# Designing a minibinder for a DUF2283 domain-containing protein

The target is a bacterial DUF2283 domain-containing protein.

Target sequence: MKFSYYPETDSLYISLSDKTSTDSQEIVSDIVLDFDREGKLVRIDIDRASKIVDLTCLETESLPLKFC

Starting binder sequence: MNFFEAKKKEEEEEEESEELLEELIQIQFIKQVLKFIVAIVYEKMKKSGKKERERRILLKILIVLLEVIEEIQEKIEEIAKELQ

In silico complex, binder last:
Amino acid sequence: MKFSYYPETDSLYISLSDKTSTDSQEIVSDIVLDFDREGKLVRIDIDRASKIVDLTCLETESLPLKFC
Amino acid sequence: MNFFEAKKKEEEEEEESEELLEELIQIQFIKQVLKFIVAIVYEKMKKSGKKERERRILLKILIVLLEVIEEIQEKIEEIAKELQ
């Protein structure tokens, strides 16, 4: 599992698997989930991710986070 | 075991511990993002009303997300055990 954040576009990508995505589902305009052909989640694409990252840091008091 | 072999083994153990800690921090962040997405899916499912097809799709997504969170929690516990 890996994540990559691109500040220029405020985009967060989370890779759960190296499998090829065959299906995508947009939950809201800023969040897309990618699934393989077996229906397993392989990737998450998040636009405007700074809102989500900031909220997560505020709610997670015990994390020693440098990326917040 | 001589001094050089013991020193090399110590350095390898420190590198493994740092890698495990970095993995744990990264995985905890991913878990928090997934919990946020679960909340969004749940709220959207509540707002779907009587749209049965939409509700079934959202329910399937919710189940998949919860399964991923469970797998991540098991991985967290494995890493935490190795750090002890």

Every structure and binding outcome here is computed, and none has been measured.

## F29→I + Q32→H + I61→D

What happens when the binder takes F29→I + Q32→H in its first helix and I61→D in its second?

Prediction: The mutant ranks far lower than the starting design. Binder F29 originally rests against target F3, L12 and V53, and I61 against target Q25 and I27, while Q32 has no lasting partner. The mutant cannot be placed reliably. Shrinking the aromatic side chain or introducing charge at a nonpolar contact could each be responsible.

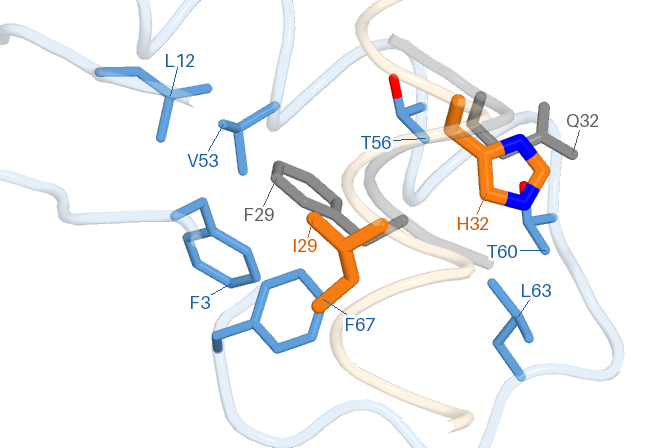
F29→I + Q32→H overlaid on the earlier pose, with old side chains gray, new ones orange, and target residues including F3, L12 and V53 blue. Throughout, dashed lines are the polar contacts of just the one model drawn; only those that persist from model to model count as bonds in the text.

## V33→F

How does the binder fare with an aromatic ring at V33, in the first helix?

Prediction: It is expected to be a much weaker binder. The valine sits against target I14, whereas phenylalanine leaves the binding arrangement uncertain. Both are hydrophobic, so the likely problem is a ring too bulky for the space.

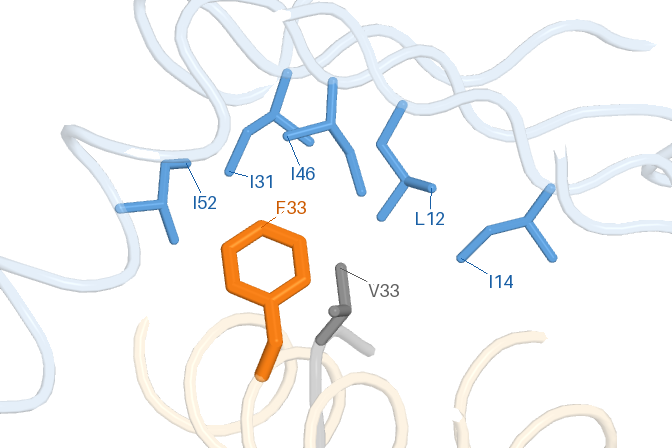
V33→F among target L12, I14, I31, I46 and I52.

## F29→Y + L34→Y + I57→M

What follows from two tyrosines in the first helix, F29→Y + L34→Y, with I57→M in the second?

Prediction: This combination ranks far below the start. Beforehand, binder F29 meets target F3, L12 and V53, L34 meets target I44, and I57 grazes target Q25. Afterwards, no dependable pose emerges. Tyrosine hydroxyls may be costly to bury in such oily surroundings, though no substitution is tested alone.

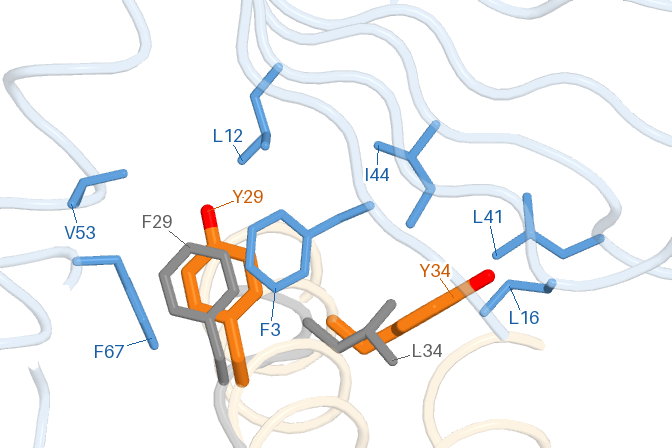
F29→Y + L34→Y overlaid on the earlier pose, near target F3, L12, I44 and V53.

## V64→A

What does trimming V64 to alanine do in the binder's second helix?

Prediction: The mutant is expected to be a stronger binder and becomes the best design so far. Valine brushes target F35, G39 and L41, and alanine only the first two. Elsewhere, binder I37 gains target L33, I61 gains target F35, and V68 trades target L41 for L16. The smaller side chain may let the helices settle more snugly. V64→A is carried forward.

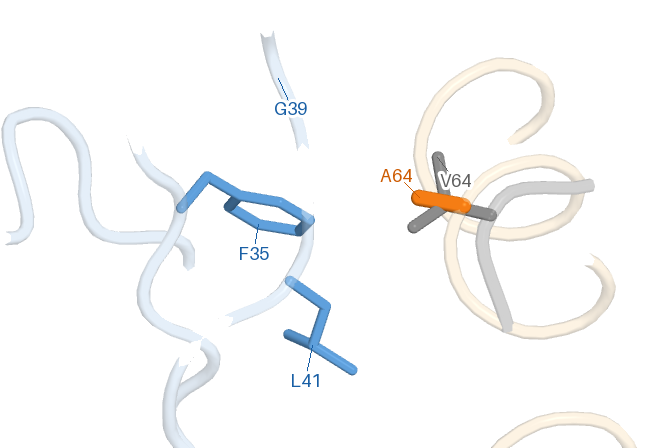
V64→A beside target F35, G39 and L41.

## F29→Y + I30→M + A64→T

Where does the design land with F29→Y + I30→M in the first helix and A64→T in the second?

Prediction: It ranks far lower than the best design so far. Binder F29 had lain against target F3, L12, V53, L55 and L58, I30 against target M1, K2, F3 and I14, and A64 lightly against target F35 and G39. The new contacts cannot be assigned with confidence. Added polarity or altered shape at any of the three sites might spoil the fit.

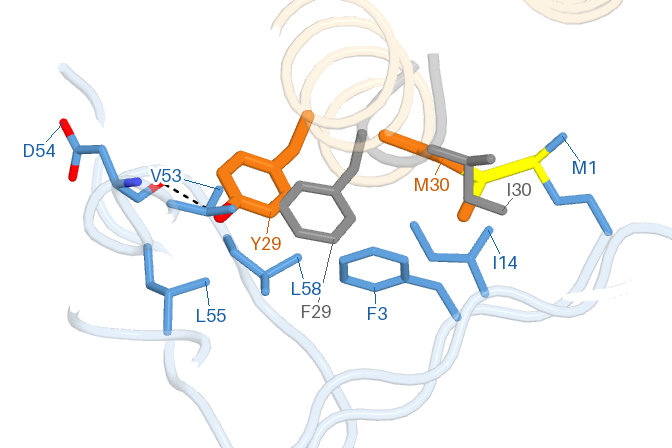
F29→Y + I30→M with target M1, F3, I14, V53, L55 and L58.

## V68→T

Does it matter if V68, in the binder's second helix, becomes threonine?

Prediction: The ranking is essentially unchanged, and the substitution is not kept. Valine presses on target L16, while threonine only skims target L16 and L41. Binder K44 also stops packing against target I27. Threonine resembles valine in shape, which may explain the tolerance.

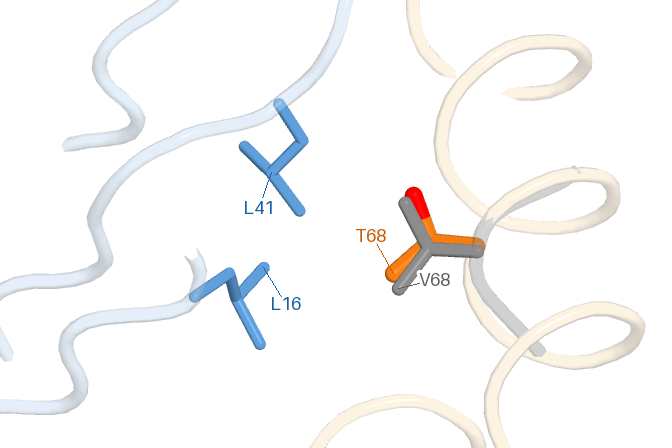
V68→T next to target L16 and L41.

## K44→I

What is the effect of replacing charged K44, in the binder's first helix, with isoleucine?

Prediction: A weaker binder is expected. Lysine both leans on target I27 and hydrogen-bonds to its backbone. Isoleucine keeps the nonpolar contact, but its side chain cannot donate a hydrogen bond, a plausible cause of the decline. Binder Q26 also loses its bond to the backbone of target M1.

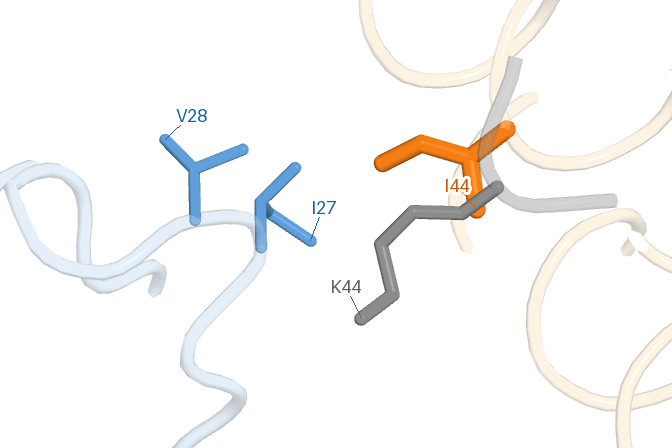
K44→I beside target I27 and V28.

## I27→H + I37→L + V41→I

How do three substitutions along the binder's first helix, I27→H + I37→L + V41→I, play out?

Prediction: Together they rank far lower. Binder position 27 still touches target M1, and position 41 still touches target I27. Leucine at 37 retains target I31 and I44 but loses L33. Its different branching may matter, yet so small a change in contacts does not fully explain the drop.

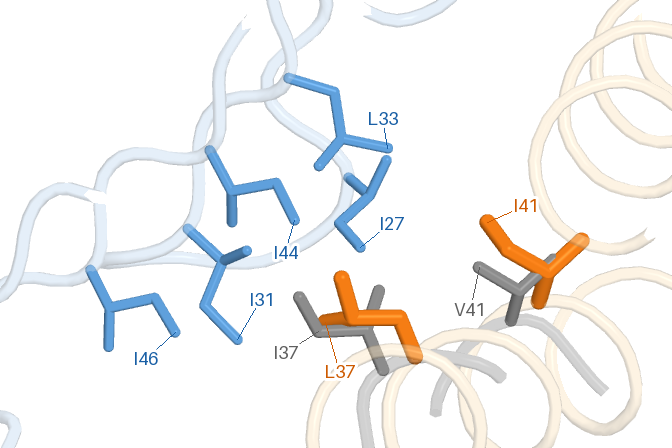
I37→L + V41→I among target I27, I31, L33 and I44.

## I25→L + I37→V + R53→K

What comes of I25→L + I37→V in the first helix, joined by R53→K in the second?

Prediction: This mutant is expected to be a weaker binder. Valine at 37 reaches target L33 but no longer I31 or I44. Position 25 loses a faint touch on target F67, and position 53 has no regular partner either way. Binder Q26 also loses its hydrogen bond, and K44 its packing. The shorter reach at 37 is a reasonable but unisolated suspect.

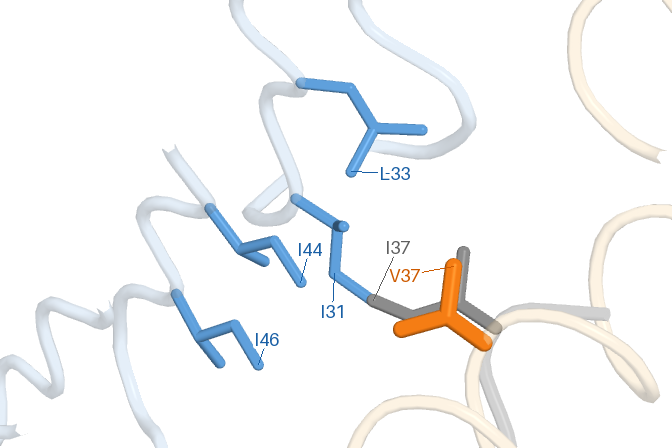
I37→V with target I31, L33, I44 and I46.

## I25→L + Q26→N + R55→H

Suppose the first helix carries I25→L + Q26→N and the second R55→H: what then?

Prediction: The result ranks far below the best design so far. Binder Q26 had hydrogen-bonded to the backbone of target M1 and lain against target K2 and F3. I25 had just reached target F67, and R55 had no stable contact. The mutant's placement is too uncertain to show which substitution does the damage.

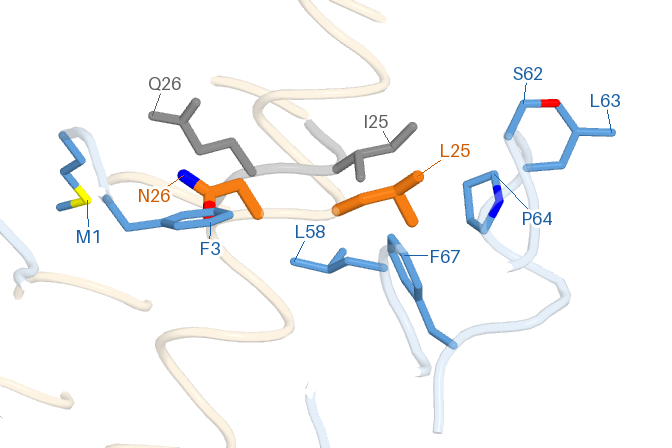
Q26→N + I25→L overlaid on the earlier pose, near target M1, F3, L63 and F67.

## Q32→A + I57→R + I61→Q

How does the binder respond to Q32→A in the first helix and I57→R + I61→Q in the second?

Prediction: It is expected to be a far weaker binder. Glutamine at 61 keeps target F35 but gives up Q25 and I27. Binder Q26 loses its hydrogen bond to target M1, binder I27 its packing on M1, and F29 its contact with target F3.

There are gains too: R57 hydrogen-bonds to target Q25, A32 grazes target T56, and L65 and V68 reach target L33 and L41, respectively. These apparently cannot offset the losses across both helices.

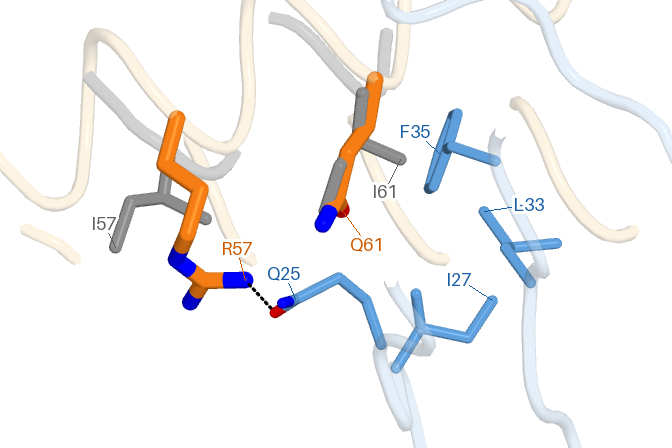
I61→Q + I57→R beside target Q25, I27, L33 and F35.

## F4→I + Q26→T + V68→T

What if V68→T returns, this time with F4→I + Q26→T in the first helix?

Prediction: The mutant ranks higher, and all three substitutions are carried forward in the new best design so far. Threonine at 26 keeps target F3 but loses K2 and the backbone bond to M1. Position 4 remains without a steady partner, and position 68 exchanges packing on target L16 for light touches on L16 and L41.

These contacts do not explain the gain. V68→T alone changed little, which suggests a role for the other two substitutions or for the combination.

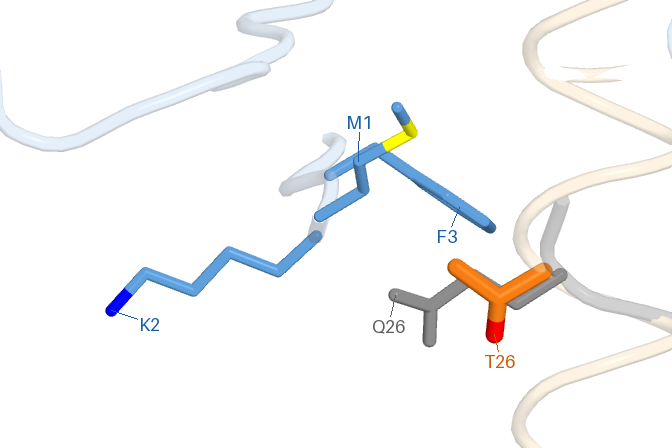
Q26→T next to target M1, K2 and F3.

## K44→A

What happens when binder K44 is shortened to alanine?

Prediction: The design ranks lower. Alanine loses the hydrogen bond to the backbone of target I27 and makes no lasting contact. Binder I40 picks up target V28, while I37 loses target I31. Since isoleucine also fell short here, the hydrogen bond probably matters more than bulk alone.

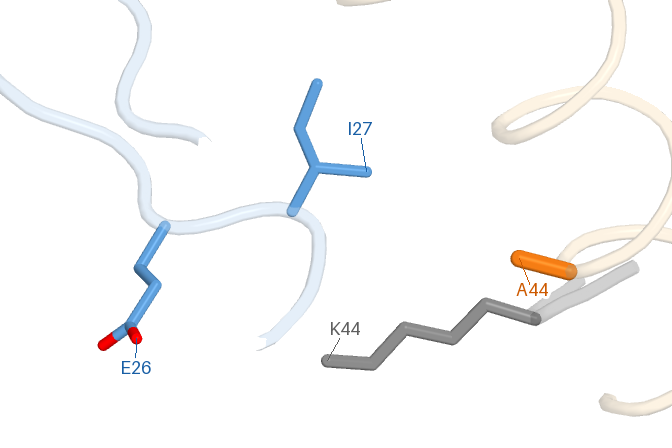
K44→A near target E26 and I27.

## I30→Q

How does glutamine compare with I30 in the binder's first helix?

Prediction: A much weaker binder is expected. Isoleucine nestles against target M1, K2 and I14, whereas the mutant has no trustworthy pose. This lone substitution suggests that the site needs a hydrophobic side chain, since a buried amide may shed water without finding new hydrogen-bond partners.

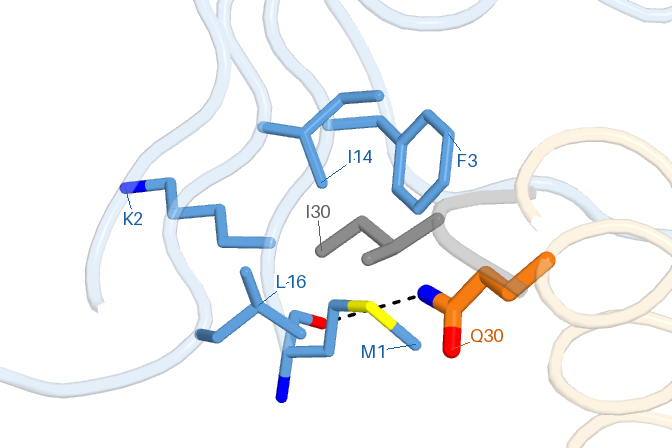
I30→Q among target M1, K2, F3, I14 and L16.

## N2→G

Does N2→G, in the loop at the binder's N terminus, alter the outcome?

Prediction: The mutant ranks about level and is not adopted. Neither residue engages the target consistently, which probably accounts for the tolerance. A new contact between binder Q28 and target T60 brings no evident benefit.

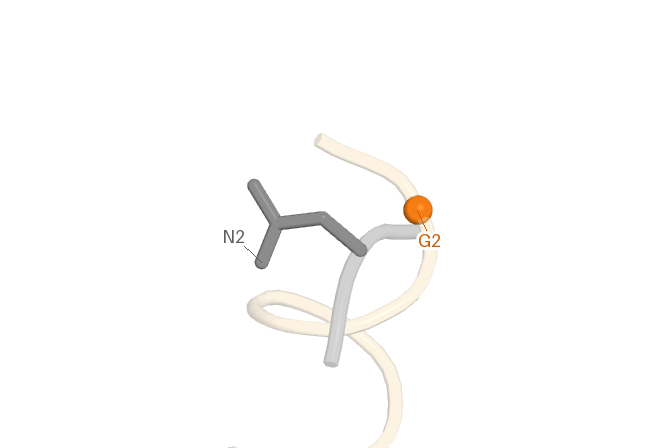
N2→G, with no target residue close enough to draw.

## F3→P

What does proline do in place of binder F3, near the beginning of the first helix?

Prediction: Binding is expected to stay about the same, and the best design so far stands. Neither residue holds a contact with the target, though binder Q28 again gains target T60. Proline often disrupts the middle of a helix but is more easily accommodated in its first turn, as may be the case here.

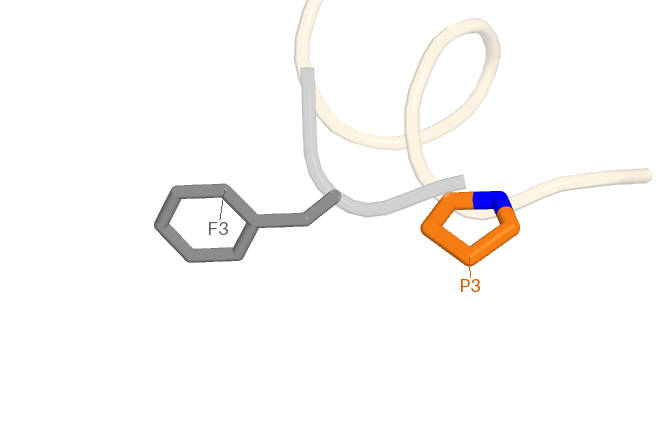
Binder F3→P, with no target residue near enough to show.

## The final design and what the target wants

The best design overall carries F4→I + Q26→T + V64→A + V68→T. It ranks far higher than the start, and its interface is predicted with confidence.

Final sequence: MNFIEAKKKEEEEEEESEELLEELITIQFIKQVLKFIVAIVYEKMKKSGKKERERRILLKILIALLETIEEIQEKIEEIAKELQ

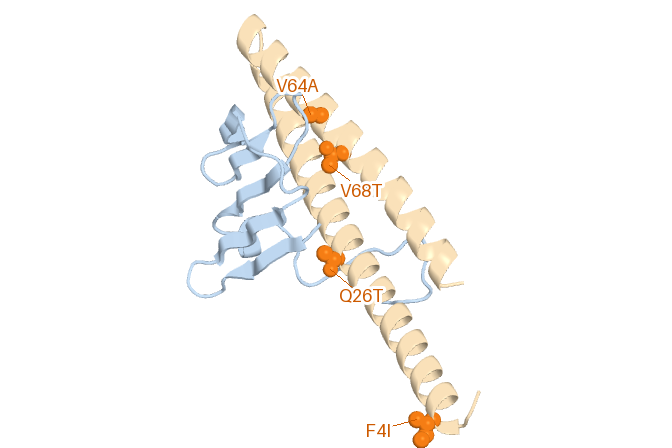
The final complex, with the target pale blue, the binder pale orange and the side chains that differ from the start as orange spheres.

The predictions favor a closely fitted hydrophobic face across two helices. On the first, binder F29 meets target F3, L12 and L55, while I30 and V33 share target I14. L34 meets target I44, and I37 spans target I31, L33 and I44. On the second, I61 covers target Q25, I27 and F35. Single substitutions support a nonpolar side chain at 30, a compact one at 33 and a small one at 64. The case for phenylalanine at 29, leucine at 34 and isoleucine at 37 and 61 rests on combined substitutions and is less certain.

Among polar contacts, the predictions favor lysine at 44, bonded to the backbone of target I27, and accommodate threonine at 26 and 68. The final model also shows salt bridges from binder K31 to target E61 and from binder E71 to target K40, though their contributions are untested.

The changes to avoid are a bulky ring at 33, polar groups in the central hydrophobic patch and loss of the hydrogen-bond donor at 44. Even conservative exchanges at 37 call for caution.